The starting design is an antibody Fv modelled against a gamma-butyrobetaine hydroxylase-like N-terminal domain-containing protein from unclassified Bacteroidota, possibly a single domain of it. All structures and binding effects described here are computed, and none is measured.

Target sequence: MSISFEISEIDVDTASQTLSIVWNDGETSFFPFDGLRKVCPCVFCRGGHEYMGKKMDPAELAKPAQREWRIRSVKPMGNYAIQIVWNDGHDSGLYRFEALRQLWEEFKLLEKT

Starting design: VH: EVQLLESGGGLVQPGGSLRLSCAASGFTLDYQTLSWVRQAPGKGLEWVSAINLFFDITYYADSVKGRFTISRDNSKNTLYLQMNSLRAEDTAVYYCAKGIFRILYWGQGTLVTVSS VL: DIQMTQSPSSLSASVGDRVTITCRASQSINKLLNWYQQKPGKAPKLLIYAASNLQSGVPSRFSGSGSGTDFTLTISSLQPEDFATYYCQQSYDTNSITFGQGTKVEIK

Numbering is sequential along each chain. Binder residues carry the prefix H: (heavy) or L: (light), and unprefixed residues belong to the target.

The heavy chain lies along the target strand running from Ser8 to Asp13. H:Asn52 hydrogen-bonds to the Ser8 backbone, the H:Ile100 backbone bonds to Glu9, and H:Lys98 forms a salt bridge with Asp11. H:Tyr31 and H:Phe54 cover a neighbouring patch around Val74, while the light chain reaches Gly26 and Phe30.

## H:F54Y/H:Y59F

In CDR-H2, H:Phe54 rests against Ile10, Val74, Lys75, Pro76 and Ile82, whereas H:Tyr59 has no steady contact. Introducing H:F54Y/H:Y59F brings a large decline in predicted binding, and no reliable pose emerges. A hydroxyl may be poorly accommodated in this largely hydrophobic patch, although either replacement could be responsible.

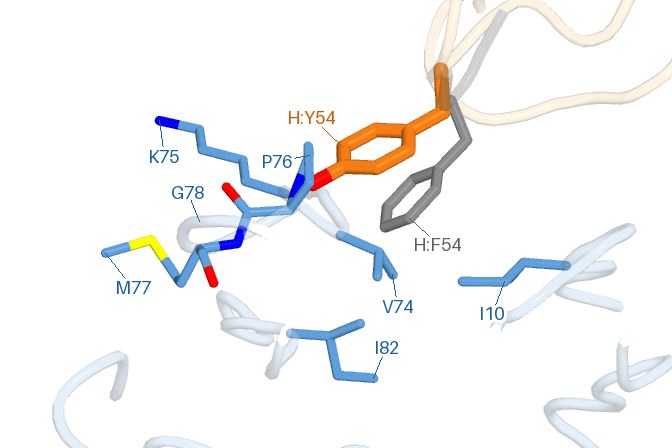
H:F54Y laid onto the earlier pose near Ile10, Val74 and Pro76, with the old side chain gray, the new one orange and target residues blue. Only one of the repeated predictions is pictured each time, with dashes for its possible hydrogen bonds; the text goes by what most predictions agree on, which may be fewer bonds.

## H:F101D

H:Phe101, in CDR-H3, contacts Ser8, Glu9 and Val22. The H:F101D mutant's affinity is estimated to be far below that of the starting design. Its placement becomes uncertain, probably because aspartate removes the ring's packing and puts a negative charge beside Glu9.

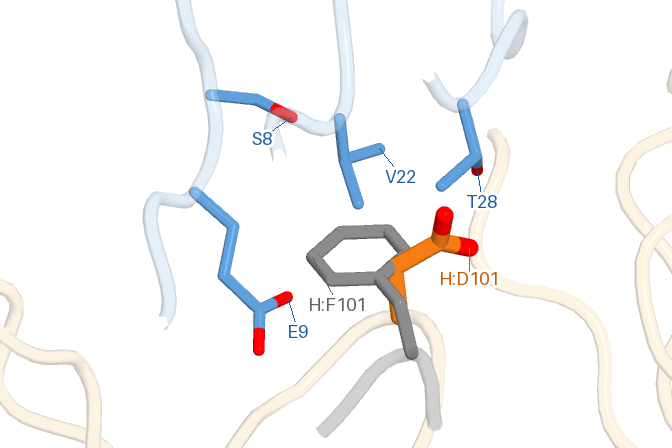
H:F101D with Ser8, Glu9 and Val22.

## H:F54L/H:L104R

H:Phe54 occupies the Val74 patch, and H:Leu104 of CDR-H3 only grazes Asp13. With H:F54L/H:L104R, predicted binding goes up, making this the best design so far. H:Leu54 retains Ile10 and Val74, H:Phe55 gains Pro76, and H:Arg104 forms salt bridges with Asp11 and Asp13. Charge pairing is a plausible source of the gain, but the two replacements are not tested separately.

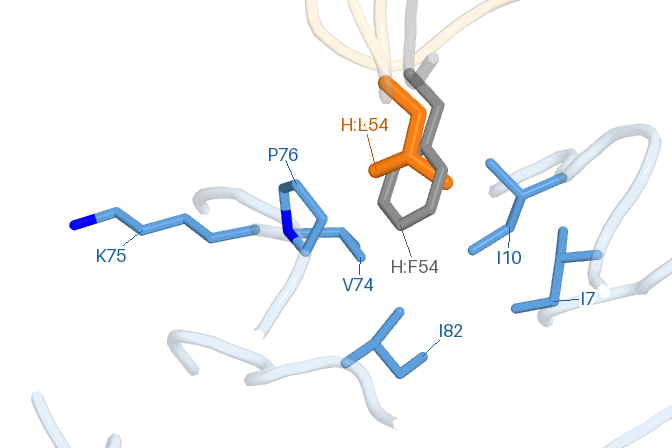
H:F54L with Ile10, Val74 and Pro76.

## H:T33H/L:L32D

H:Thr33 in CDR-H1 touches Glu9, and L:Leu32 in CDR-L1 touches Gly26. Set against the best design so far, H:T33H/L:L32D is predicted to bind far less well. No dependable pose is found. Histidine may crowd the strand, or aspartate may be repelled by nearby Asp25.

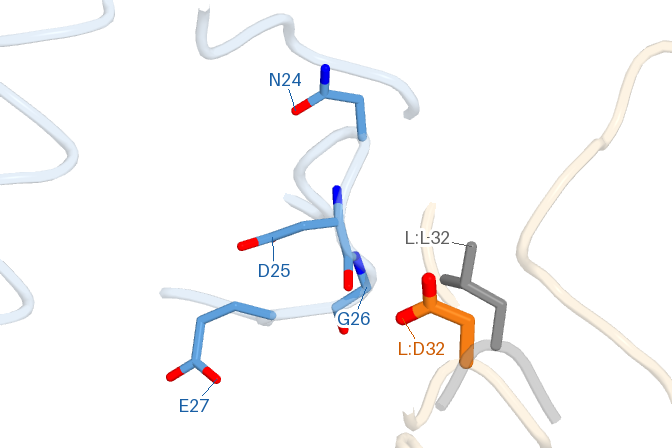
L:L32D laid onto the earlier pose near Asp25 and Gly26.

## H:Y31R/H:F55Y

H:Tyr31 in CDR-H1 lies across Val12, Ser73 and Val74, while H:Phe55 in CDR-H2 meets Pro76. Introducing H:Y31R/H:F55Y gives a steep fall in expected binding. The complex is no longer well defined, perhaps because a flexible, charged arginine cannot cover the valines as a ring does.

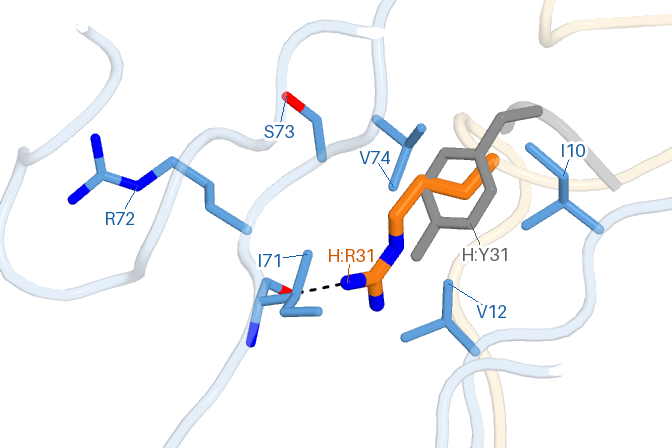
H:Y31R with Val12, Ser73 and Val74.

## H:F55Y/L:S91I

H:Phe55 contacts Pro76, and L:Ser91 in CDR-L3 has no consistent target partner. The affinity of H:F55Y/L:S91I is estimated to exceed that of the best design so far, and both replacements are kept. H:Tyr55 still meets Pro76, H:Leu54 gains Ile7 and Pro76, and L:Ile91 makes no steady contact. Neither replacement can be credited alone, but the tolerance of H:Tyr55 points to H:Y31R as the previous mutant's liability.

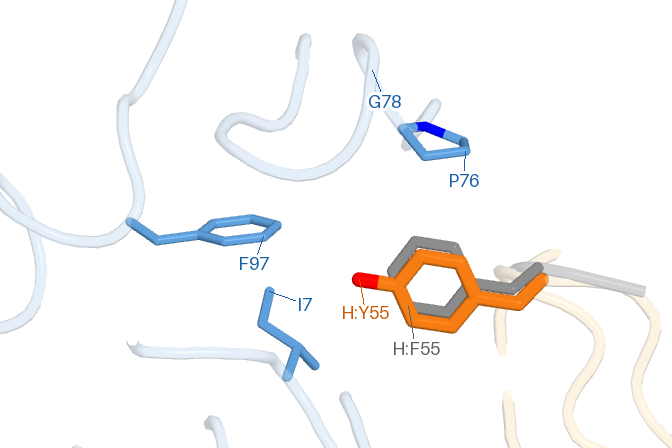
H:F55Y with Ile7 and Pro76.

## H:T33W

H:Thr33 sits against Glu9. When H:T33W is made, modelled binding drops sharply. The mutant has no convincing pose, which suggests that the indole is too bulky to fit beside the strand.

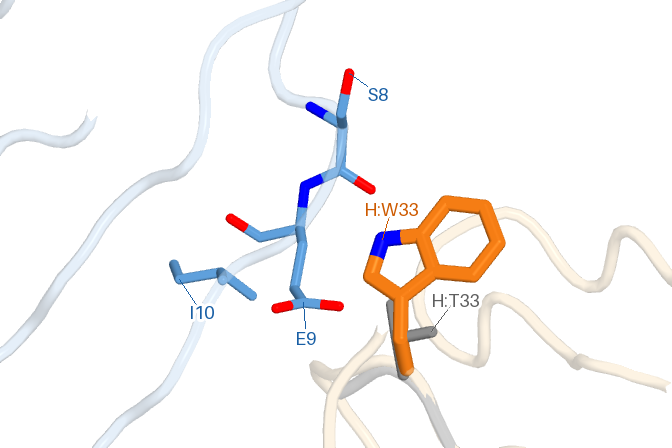
H:T33W laid onto the earlier pose near Ser8, Glu9 and Ile10.

## H:Y31R/H:K98R

H:Tyr31 covers Val12, Ser73 and Val74, and H:Lys98 in CDR-H3 pairs with Asp11. Compared with the best design so far, H:Y31R/H:K98R has much poorer predicted binding and no settled pose. Since H:K98R preserves the charge, loss of the tyrosine is the likelier cause.

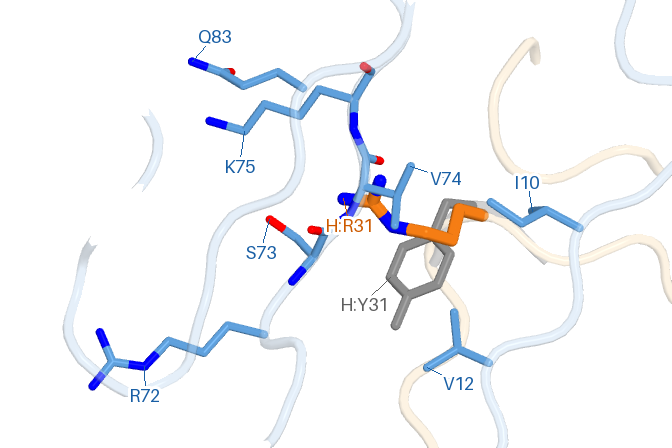
H:Y31R laid onto the earlier pose near Val12, Ser73 and Val74.

## H:T33Q/L:L32M

H:Thr33 and L:Leu32 contact Glu9 and Gly26, respectively. Introducing H:T33Q/L:L32M improves predicted binding, and the pair is carried forward. H:Gln33 keeps Glu9 and hydrogen-bonds to the Ile10 backbone, while L:Met32 spans Asp25 and Gly26. These flexible side chains seem to extend the interface enough to offset two losses: the H:Phe101 contact with Val22 and a hydrogen bond from H:Tyr105 to Asp13.

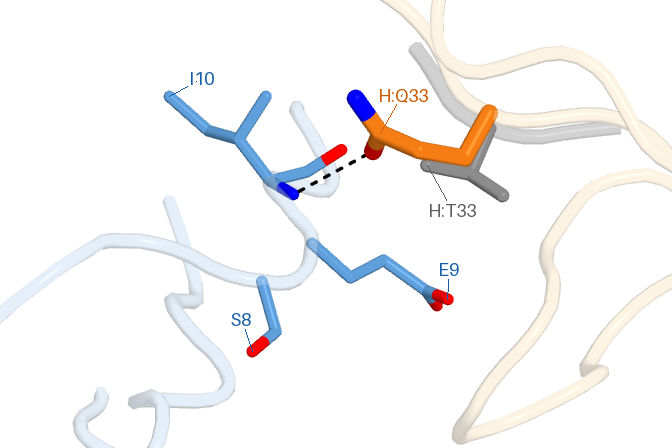
H:T33Q with Ser8, Glu9 and Ile10.

## H:F101Y

H:Phe101 now rests on Ser8 and bonds to Glu9 through its backbone. The H:F101Y mutant's estimated affinity is higher, so it becomes the best design so far. The contacts are unchanged and do not explain the gain, though the hydroxyl may suit these polar surroundings.

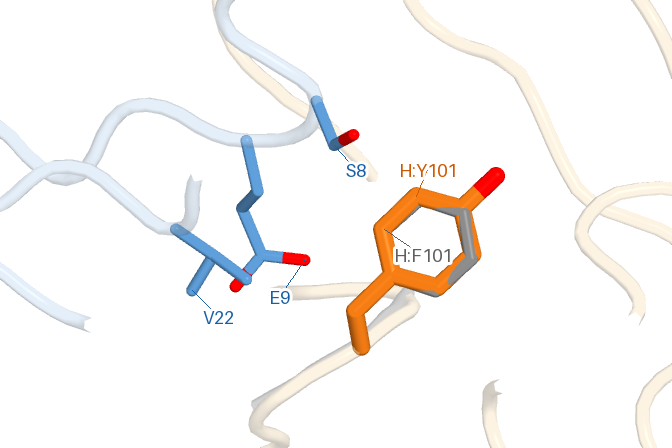
H:F101Y with Ser8, Glu9 and Val22.

## H:Q33I/L:Y49L

H:Gln33 engages Glu9 and the Ile10 backbone, and the framework residue L:Tyr49 lies against Thr28 and Phe30. With H:Q33I/L:Y49L, computed binding goes down markedly. H:Ile33 loses the hydrogen bond, L:Leu49 loses Phe30, and CDR-H2 gives up its bonds to the Ile7 and Ser8 backbone. New contacts form elsewhere, including H:Asp30 with Ser73 and H:Tyr31 with Ile10, but apparently cannot compensate.

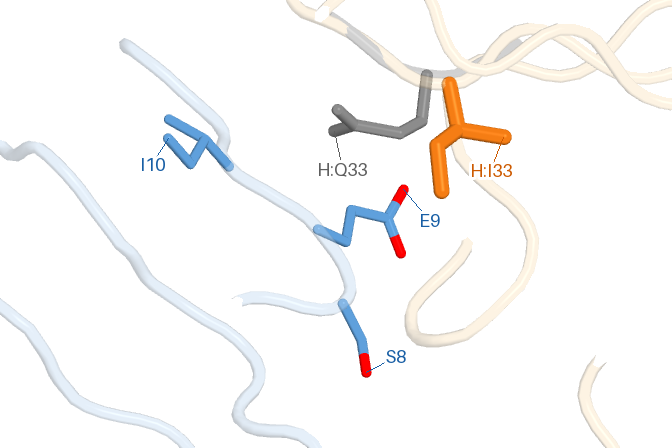
H:Q33I with Ser8, Glu9 and Ile10.

## H:L54Q/H:Y105L

H:Leu54 contacts Ile7 and Val74, while H:Tyr105 in CDR-H3 only brushes Asp13. Against the best design so far, H:L54Q/H:Y105L is predicted to be greatly inferior, with no reliable pose. As with H:F54Y, a polar group in the hydrophobic patch is a likely cause, though both mutants carry a second replacement.

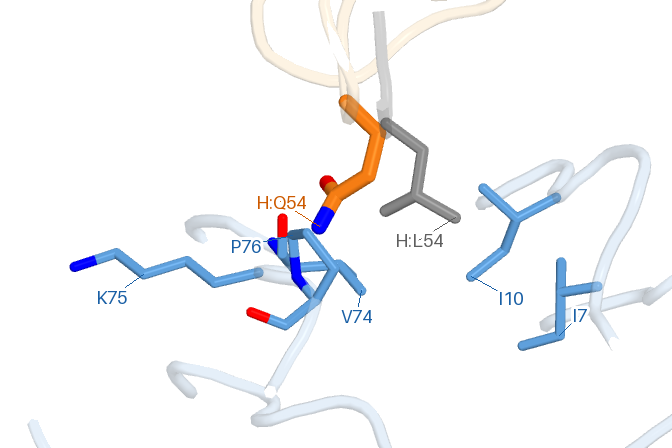
H:L54Q laid onto the earlier pose near Ile7, Ile10 and Val74.

## H:Q33Y/H:G99T

H:Gln33 bonds to the Ile10 backbone, and H:Gly99 in CDR-H3 makes marginal contact with Glu9. Introducing H:Q33Y/H:G99T produces no appreciable shift in predicted binding, and the pair is not kept. H:Tyr33 lies against Glu9 and Ile10, and H:Thr99 against Glu9 and Asp11. Hydrogen bonds to the backbone at Ile7, Ser8 and Ile10 give way to others, including at Val12 and Gly78, in what appears to be an even exchange.

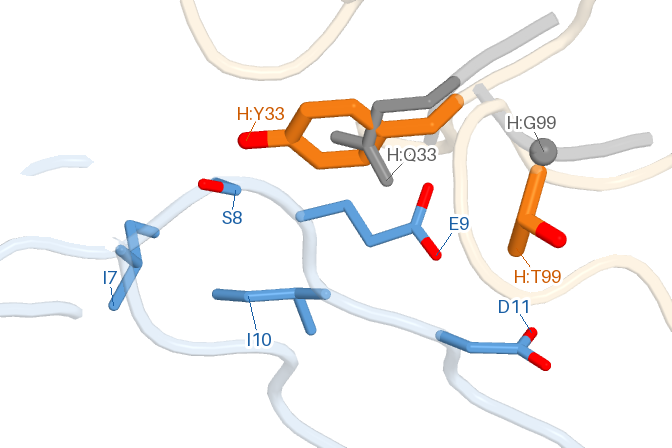
H:Q33Y/H:G99T with Glu9, Ile10 and Asp11.

## H:Y31R/H:G99K

H:Tyr31 contacts Val12, Ser73 and Val74, and H:Gly99 lies just within reach of Glu9. The affinity of H:Y31R/H:G99K is estimated to be far lower than that of the best design so far, and its pose is unresolved. Lysine may add crowding, but the same outcome with three different partners implicates H:Y31R.

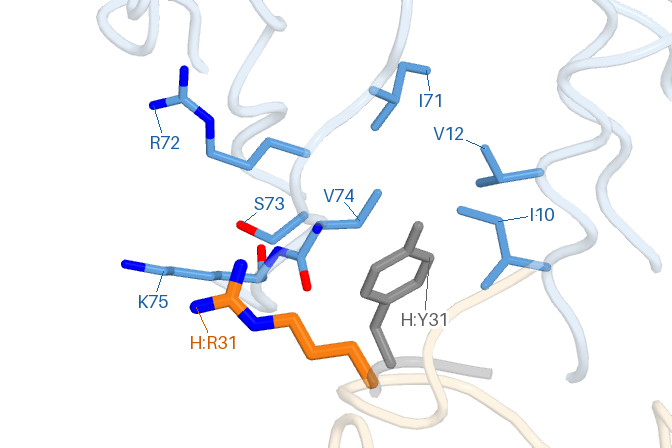
H:Y31R laid onto the earlier pose near Val12, Ser73 and Val74.

## H:Q33Y

H:Gln33 touches Glu9 and bonds to the Ile10 backbone. When H:Q33Y is made alone, predicted binding falls steeply and no credible pose remains. Tyrosine therefore seems to depend on H:Thr99, perhaps because that residue shifts the interface enough to admit the ring.

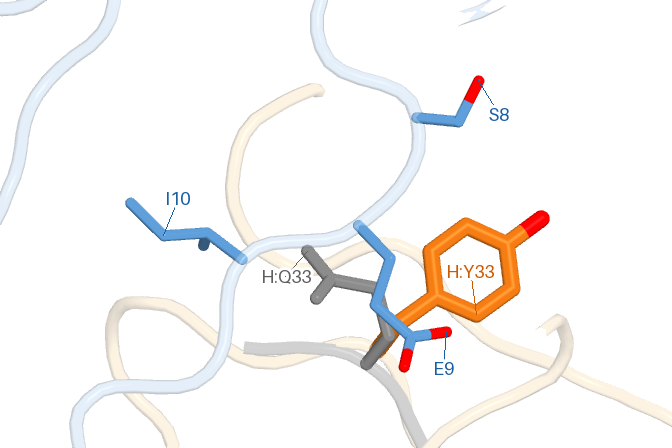
H:Q33Y laid onto the earlier pose near Ser8, Glu9 and Ile10.

## The resulting design and the target's preferences

The best design overall carries H:T33Q/H:F54L/H:F55Y/H:F101Y/H:L104R and L:L32M/L:S91I. It is predicted to bind far better than the starting design, with a confidently modelled interface.

Final design: VH: EVQLLESGGGLVQPGGSLRLSCAASGFTLDYQQLSWVRQAPGKGLEWVSAINLLYDITYYADSVKGRFTISRDNSKNTLYLQMNSLRAEDTAVYYCAKGIYRIRYWGQGTLVTVSS VL: DIQMTQSPSSLSASVGDRVTITCRASQSINKMLNWYQQKPGKAPKLLIYAASNLQSGVPSRFSGSGSGTDFTLTISSLQPEDFATYYCQQIYDTNSITFGQGTKVEIK

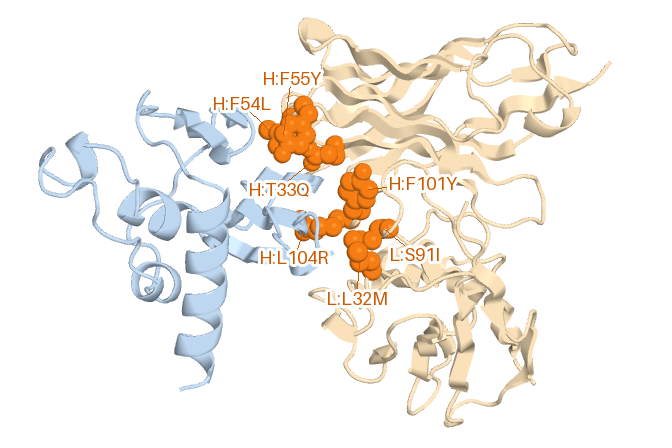
The whole final complex, with the target pale blue, the binder pale orange and side chains that differ from the start as orange spheres.

The predictions favor a binder that follows the target from Ile7 to Asp13. Hydrogen bonds from H:Tyr55, H:Asn52, H:Gln33 and the backbone of H:Ile100 and H:Tyr101 hold the first part of this stretch, and the positive charges of H:Lys98 and H:Arg104 meet its aspartates. H:33 is best served by a slender polar side chain, and H:101 by an aromatic one, preferably tyrosine. The Val74 patch favors a ring at H:31 and a nonpolar residue at H:54. On the other flank, H:Arg102 and L:Tyr49 cover Phe30, while uncharged L:Met32 reaches Asp25 and Gly26.

The clearest predicted liabilities are aspartate at H:101, a large ring introduced alone at H:33, and arginine at H:31. On weaker evidence from paired replacements, the predictions also disfavor polar groups at H:54, aspartate at L:32, and the combined loss of the H:33 hydrogen bond and the L:49 ring.